Student: What is the starting design, and how does it sit on its target?

Tutor: It is a 76-residue minibinder that lays two helices against an HTH hxlR-type domain-containing protein from Alphaproteobacteria. Every structure and binding outcome here is computed, not measured.

Student: The target's sequence is MGGRYKLHILCVLHRGPLRFGEIGRSLVKGCLGKPITPRILSRELKDMTELGLLHRKEYPVVPKRVEYSLAPRGKALLPILTEIVRWGATGAHEDILEVPQNRH

The binder starts as DDEKIRRIKLIEELLEDVQQLSIDIIKEEIRKIAGESGELKKRQVEQAEAHVRKIFREQKPIIVRLLLRRLMEEDQ

Backbone model:
Amino acid sequence: MGGRYKLHILCVLHRGPLRFGEIGRSLVKGCLGKPITPRILSRELKDMTELGLLHRKEYPVVPKRVEYSLAPRGKALLPILTEIVRWGATGAHEDILEVPQNRH
Amino acid sequence: DDEKIRRIKLIEELLEDVQQLSIDIIKEEIRKIAGESGELKKRQVEQAEAHVRKIFREQKPIIVRLLLRRLMEEDQ
Repeated sequence: MGGRYKLHILCVLHRGPLRFGEIGRSLVKGCLGKPITPRILSRELKDMTELGLLHRKEYPVVPKRVEYSLAPRGKALLPILTEIVRWGATGAHEDILEVPQNRH
Repeated sequence: DDEKIRRIKLIEELLEDVQQLSIDIIKEEIRKIAGESGELKKRQVEQAEAHVRKIFREQKPIIVRLLLRRLMEEDQ
């Protein structure tokens, strides 16, 4: 139901912390034609931070710098989610290449 | 229990993302198959998507329980 950005946010943060705009640009590049609005991205990052998947860090500098990174929980979930992706793609691939022409 | 409900919703949203990425990957693999007609590829894509949705639907209760456990254990 609706846009699903949480997995992609975990993926773009796997290499290290990013600022809000950097996440947004990385999601556009990775999602190909599915841009996220700033309002939706802000909501997703807030939810994921409150539920412990991300850390939000505000630096004591001027101008204000805020970064998001994977919390330990997010780092632990990402490889598990990746393996489930592979399982889904591998199992379906093996079955489909054997479909006879006369079954359609 | 409000927190558990929010975590279950988060897990279900993550699983929708995972399911869609699995579908996208197998669609791309089918598009790479040389020498097949566009109509055959269309049918294979439809069958692939249906199969992925079926296996995720069948395993959803187990996967949700696994991921929920990981979320609660990592807090401790």

Which parts meet?

Tutor: The binder's first helix runs from the target's Glu50 and Leu51, past Lys6 and Leu7, to Val85 and Ala89. Its second covers the target's Leu77, Ile80, Ile84 and Trp87.

Student: The first round is I11L/V18A/Q20E. Val18 packs against the target's Leu81, Ile84 and Val85, while Ile11 and Gln20 have no steady contact. Does this sacrifice binding strength?

Tutor: No, predicted strength improves, and this becomes the baseline. Ala18 only grazes the target's Leu7, Ile84 and Val85, while Leu11 brushes its Leu77 and Glu20 its Arg4. A smaller side chain may let the helix settle, and an acid suits arginine, but no mutation can be credited alone.

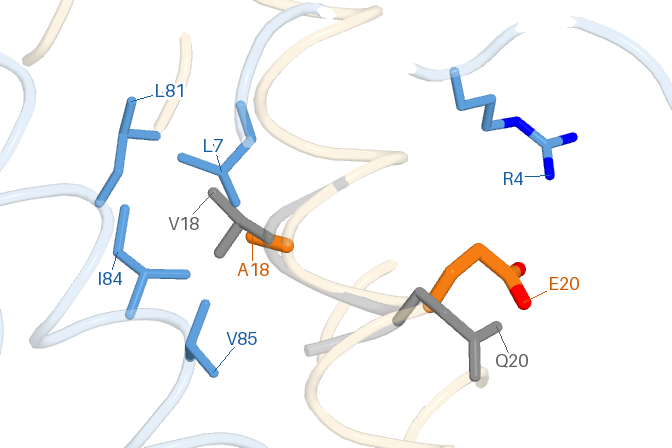
V18A and Q20E near the target's Arg4, Leu7, Ile84 and Val85, with old side chains gray, new ones orange and target residues blue. Each close-up shows one of several predicted models, with close polar atoms joined by dashes; the text counts only contacts that most of the models share.

Student: In E3A/D17S/E74W, Asp17 hydrogen-bonds to the target's backbone at Lys6 and Leu7, Glu3 grazes its Leu51, and Glu74 touches its Ala76. Would the complex be more or less stable?

Tutor: Less stable, as modelled, so the baseline stays. Ser17 bonds to the target's Gly3 and Arg4 backbone instead, Trp74 meets its Arg73, and Ala3 makes no steady contact. Aspartate probably suits the backbone amides at the start of that target helix better.

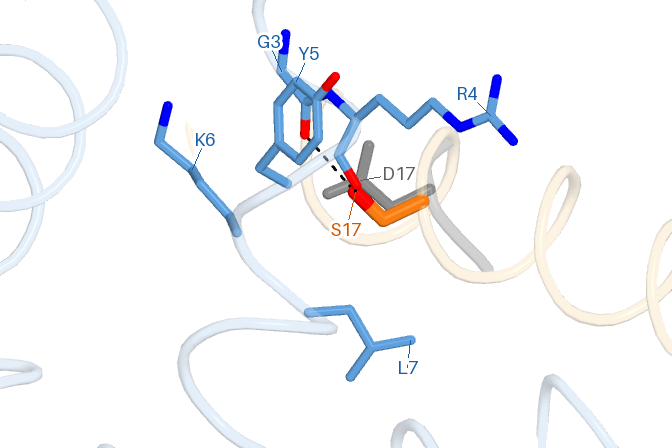
D17S beside the target's Gly3, Arg4, Lys6 and Leu7.

Student: Take L14Q/D75E. Leu14 rests on the target's Lys6, Leu7 and Leu81, and Asp75 pairs with its Arg73. Does the variant retain, exceed or fall short of the baseline's binding?

Tutor: It is predicted to fall far short, with no reliable binding arrangement. A polar amide in that greasy patch is a plausible cause.

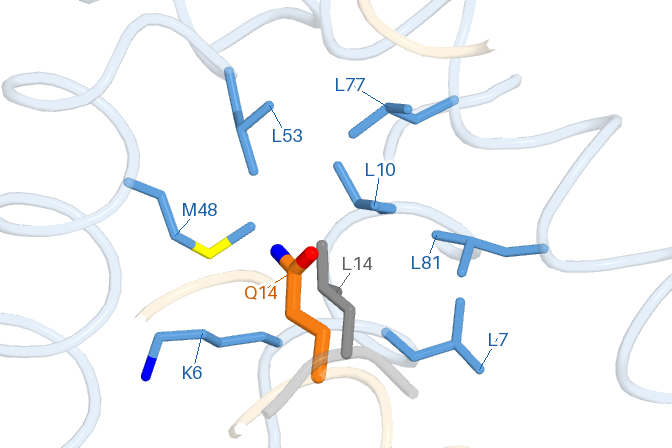
L14Q laid onto the baseline's pose, among the target's Lys6, Leu7 and Leu81.

Student: With L10W/V52T, Leu10 lies against the target's Lys6, Leu51 and Leu53, and Val52 skims its Gly88. Is this a gain or a loss?

Tutor: Seemingly a wash in the prediction, so it isn't kept. Trp10 also reaches the target's Met48, and Thr52 hydrogen-bonds to the Gly88 backbone. Added contacts need not add strength.

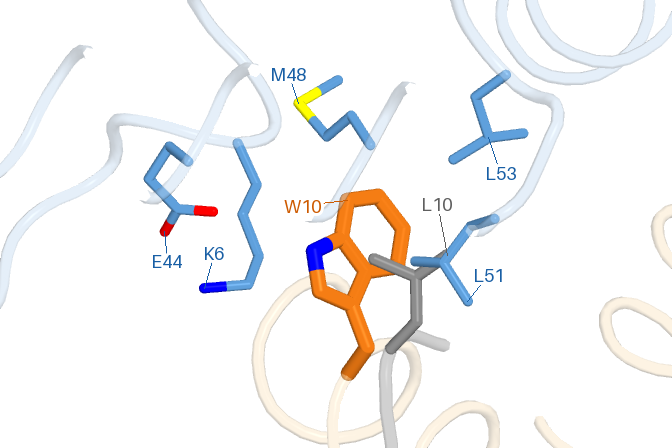
L10W with the target's Lys6, Met48, Leu51 and Leu53.

Student: Next is E13M/A18F. Glu13 forms a salt bridge with the target's Lys6, and Ala18 lightly touches its Leu7, Ile84 and Val85. Is this a stronger binder or a weaker one?

Tutor: A far weaker one, by prediction, and its placement is uncertain. Methionine cannot form the salt bridge, and phenylalanine may be too bulky where the helices approach closely.

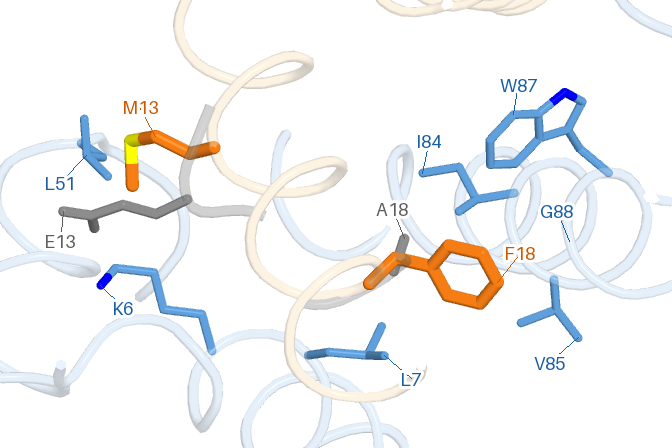
A18F and E13M near the target's Lys6, Leu7, Ile84 and Val85.

Student: E13D/F56L/L67F changes that same Lys6 partner, plus Phe56, which lies on the target's Ile84, Trp87 and Gly88, and Leu67, on its Ile80. Does this improve, impair or maintain binding?

Tutor: It likely impairs it severely, as no dependable complex is predicted. Each mutation preserves charge or greasiness, so reach and shape may matter, though the three effects cannot be separated.

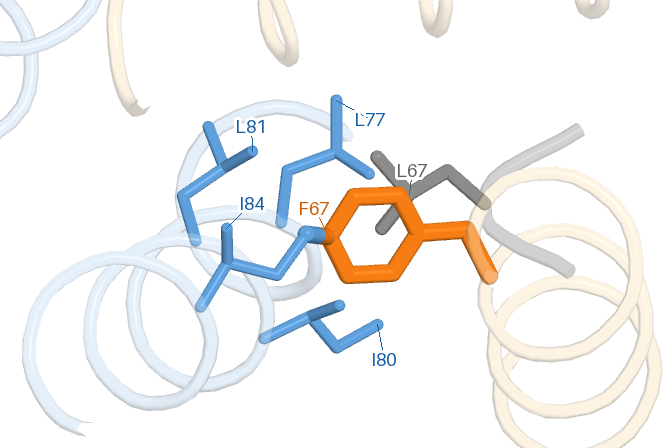
L67F beside the target's Leu77, Ile80, Leu81 and Ile84.

Student: L10Y/E58R/I62L revisits Leu10, on the target's Lys6, Leu51 and Leu53. Glu58 and Ile62 have no steady partners. Is strength sacrificed?

Tutor: Yes, predicted strength drops. Tyr10 adds the target's Met48, as tryptophan does without penalty, and Arg58 and Leu62 stay clear of the target. The contacts don't explain this loss.

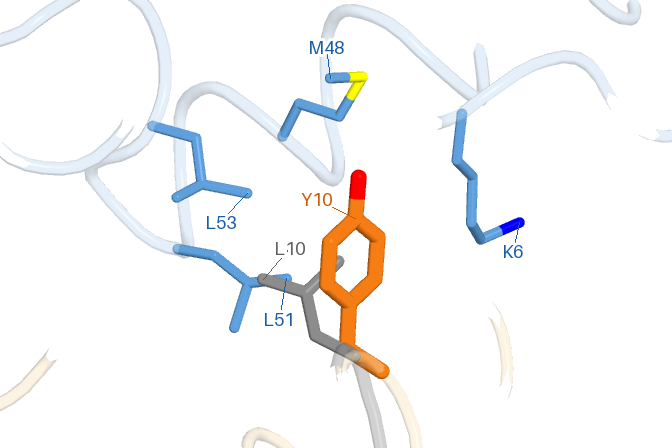
L10Y with the target's Lys6, Met48, Leu51 and Leu53.

Student: Consider E3V/R7P/D75N. Glu3 grazes the target's Leu51, Arg7 sits near the like-charged target Arg73, and Asp75 pairs with that arginine. Is the complex more or less stable?

Tutor: About equally stable in the model, and the baseline stands. Val3 and Pro7 have no steady contact, while Asn75 hydrogen-bonds to the target's Arg73. Relief from repulsion might offset the lost salt bridge or proline's strain on the helix.

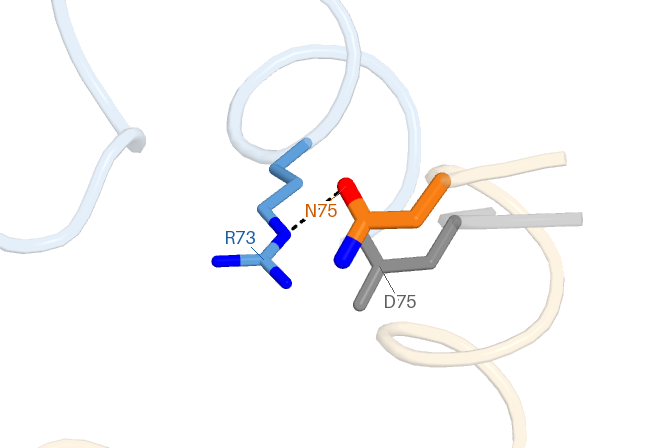
D75N beside the target's Arg73.

Student: Q59F/I63L changes two residues resting on the target's Trp87. Does it retain, exceed or fall short of the baseline's binding?

Tutor: It is predicted to retain it, and isn't adopted. Both new residues stay on Trp87, and Leu63 adds the target's Ile84, but the binder's Phe56 leaves the target's Gly88. The packing seems merely redistributed.

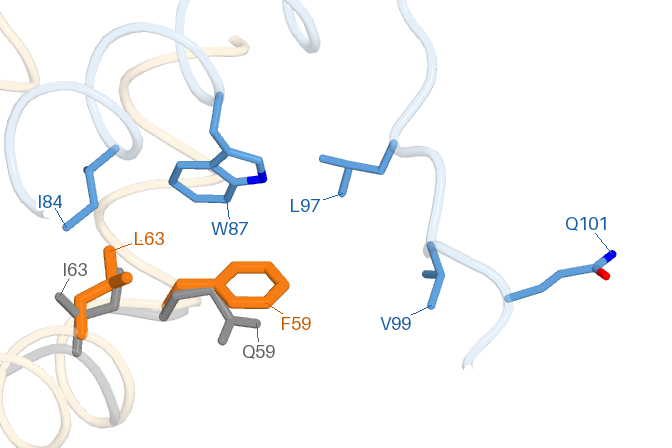
I63L and Q59F around the target's Ile84 and Trp87.

Student: In L14W/L21F/D75S, Leu14 contacts the target's Lys6, Leu7 and Leu81, Leu21 its Val85, and Asp75 its Arg73. Is that a gain or a loss?

Tutor: Seemingly a large loss, since the prediction yields no trustworthy complex. The rings may crowd the interface. Together with the glutamine variant, this suggests position 14 needs both leucine's size and its nonpolar character.

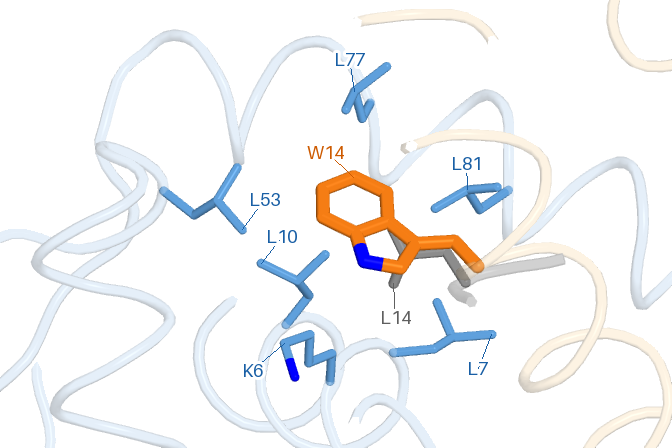
L14W among the target's Lys6, Leu7, Leu77 and Leu81.

Student: Now comes L10M/S22A/E46A. Leu10 sits on the target's Lys6, Leu51 and Leu53, Ser22 hydrogen-bonds to its Val85 backbone, and Glu46 has no steady contact. Is the variant stronger or weaker?

Tutor: Neither; it is expected to bind equivalently, leaving the baseline unchanged. Met10 extends to the target's Asp47 and Met48. Ala22 gives up the hydrogen bond but nestles against the target's Val85, Gly88 and Ala89, so smallness may be what counts there.

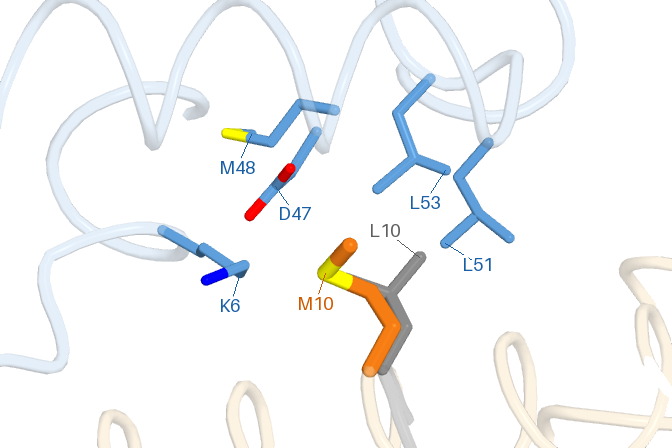
L10M with the target's Lys6, Asp47, Met48, Leu51 and Leu53.

Student: For R7I/L21M, Arg7 lies near the target's Arg73, and Leu21 touches its Val85. Does this improve, impair or maintain binding?

Tutor: It likely improves predicted binding, and becomes the baseline. Met21 spans the target's Leu7, His8 and Val85, perhaps bending to fit where phenylalanine could not. Ile7 grazes the target's Leu51 and Arg73, which now pairs with the binder's Glu3. Losing the repulsion may help, though the proline variant loses it too without a gain.

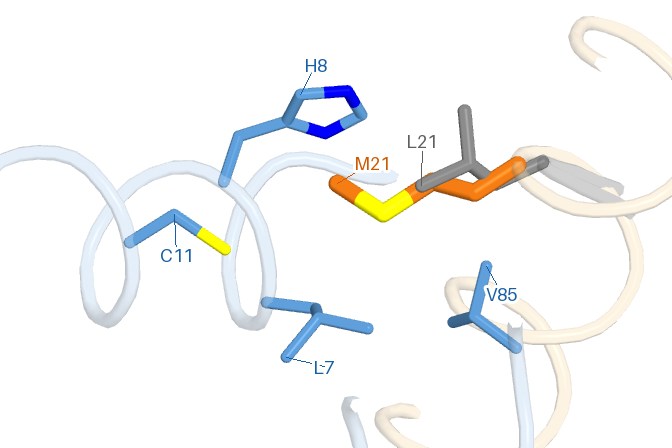
L21M near the target's Leu7, His8 and Val85.

Student: E3D/L71F alters Glu3, with its salt bridge to the target's Arg73, and Leu71, which lies on Arg73 and the target's Leu77. Does it sacrifice strength?

Tutor: No, predicted strength is preserved, and the baseline remains. Asp3 loses the bridge, probably for lack of reach. Phe71 trades the target's Leu77 for Leu53 and adds a backbone hydrogen bond to Arg73, which may compensate.

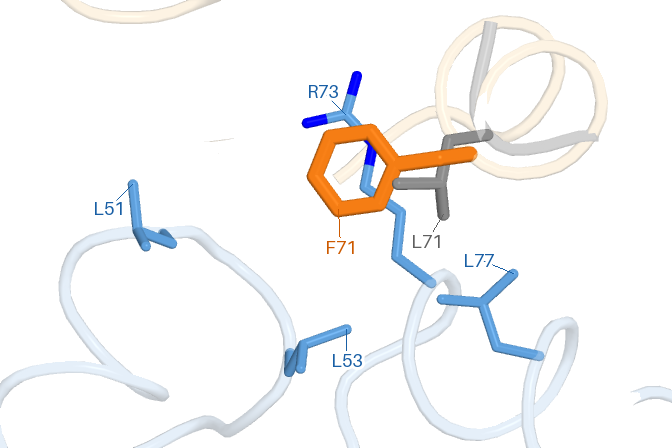
L71F among the target's Leu51, Leu53, Arg73 and Leu77.

Student: I33V/Q47F changes two residues without steady target contacts. Would the complex be more or less stable?

Tutor: About equally stable, as computed, so neither is kept. The replacements also stay off the target, which probably explains it.

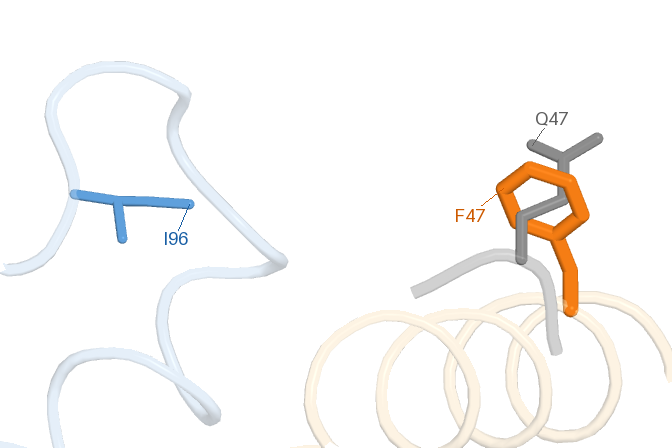
Q47F shown with the target's Ile96.

Student: In E13V/V52G/I55T, Glu13 pairs with the target's Lys6, Val52 skims its Gly88 and Ala92, and Ile55 rests on its Trp87. Does this retain, exceed or fall short of the baseline's binding?

Tutor: It is predicted to fall far short. Val13 only brushes Lys6, Gly52 loses contact, and Thr55 stays on Trp87. The binder's Arg6 also loses its bridge to the target's Glu50. Every Glu13 replacement fares badly, which points to its salt bridge, although glycine may also loosen the second helix.

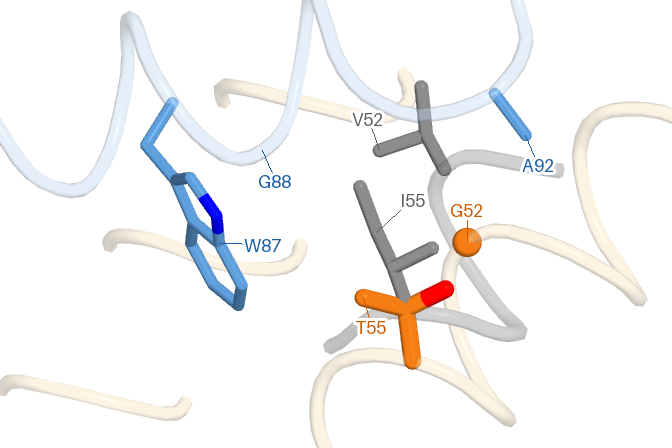
I55T and V52G beside the target's Trp87, Gly88 and Ala92.

Student: With L15R/D17N, Leu15 grazes the target's Ile84, and Asp17 bonds to its Lys6 and Leu7 backbone. Is it a gain or a loss?

Tutor: Seemingly a large loss, with no convincing complex predicted. Arginine brings charge to a nonpolar spot, and asparagine, like serine earlier, lacks the negative charge that probably suits those amides.

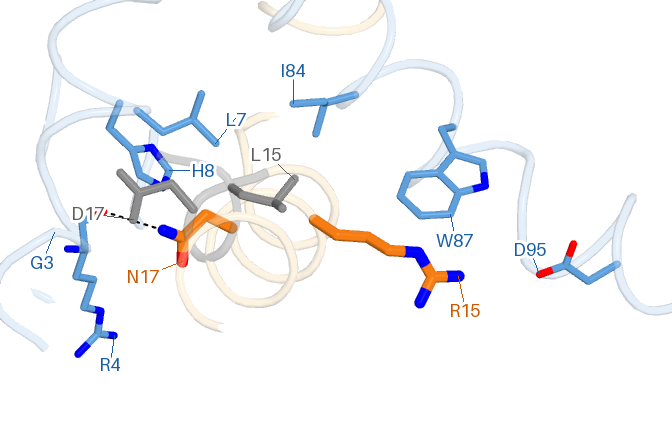
D17N and L15R near the target's Arg4, Leu7 and Ile84.

Student: Which design is best overall?

Tutor: The one carrying I11L/V18A/Q20E and R7I/L21M. It is predicted to bind far better than the start, with a confidently modelled interface.

Its sequence is DDEKIRIIKLLEELLEDAQEMSIDIIKEEIRKIAGESGELKKRQVEQAEAHVRKIFREQKPIIVRLLLRRLMEEDQ

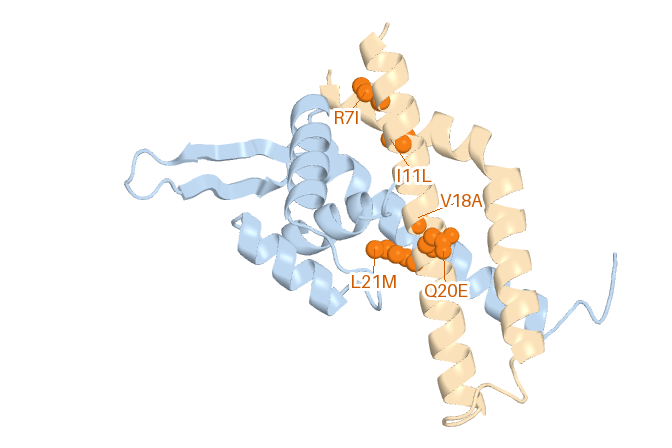
The final complex, with the target pale blue, the binder pale orange and side chains that differ from the start as orange spheres.

Student: What does this target want from a binder?

Tutor: The predictions favor a nonpolar core: the binder's Leu14 on the target's Leu7 and Leu81, Phe56 against its Ile84 and Trp87, and Leu67 on its Leu77, Ile80 and Leu81. They favor small residues at binder positions 18 and 22, flexible methionine at 21, and isoleucine rather than arginine at 7. Two binder acids appear to anchor the edge, Glu13 at the target's Lys6 side chain and Asp17 at the neighbouring backbone. Binder positions 10, 59, 63 and 71 accept some nonpolar alternatives without gain.

The predictions argue against replacing those acids, putting rings at 14, 18 or 21, and placing polar residues at 14 or 15. Since the mutations come in groups, each of these preferences remains an inference.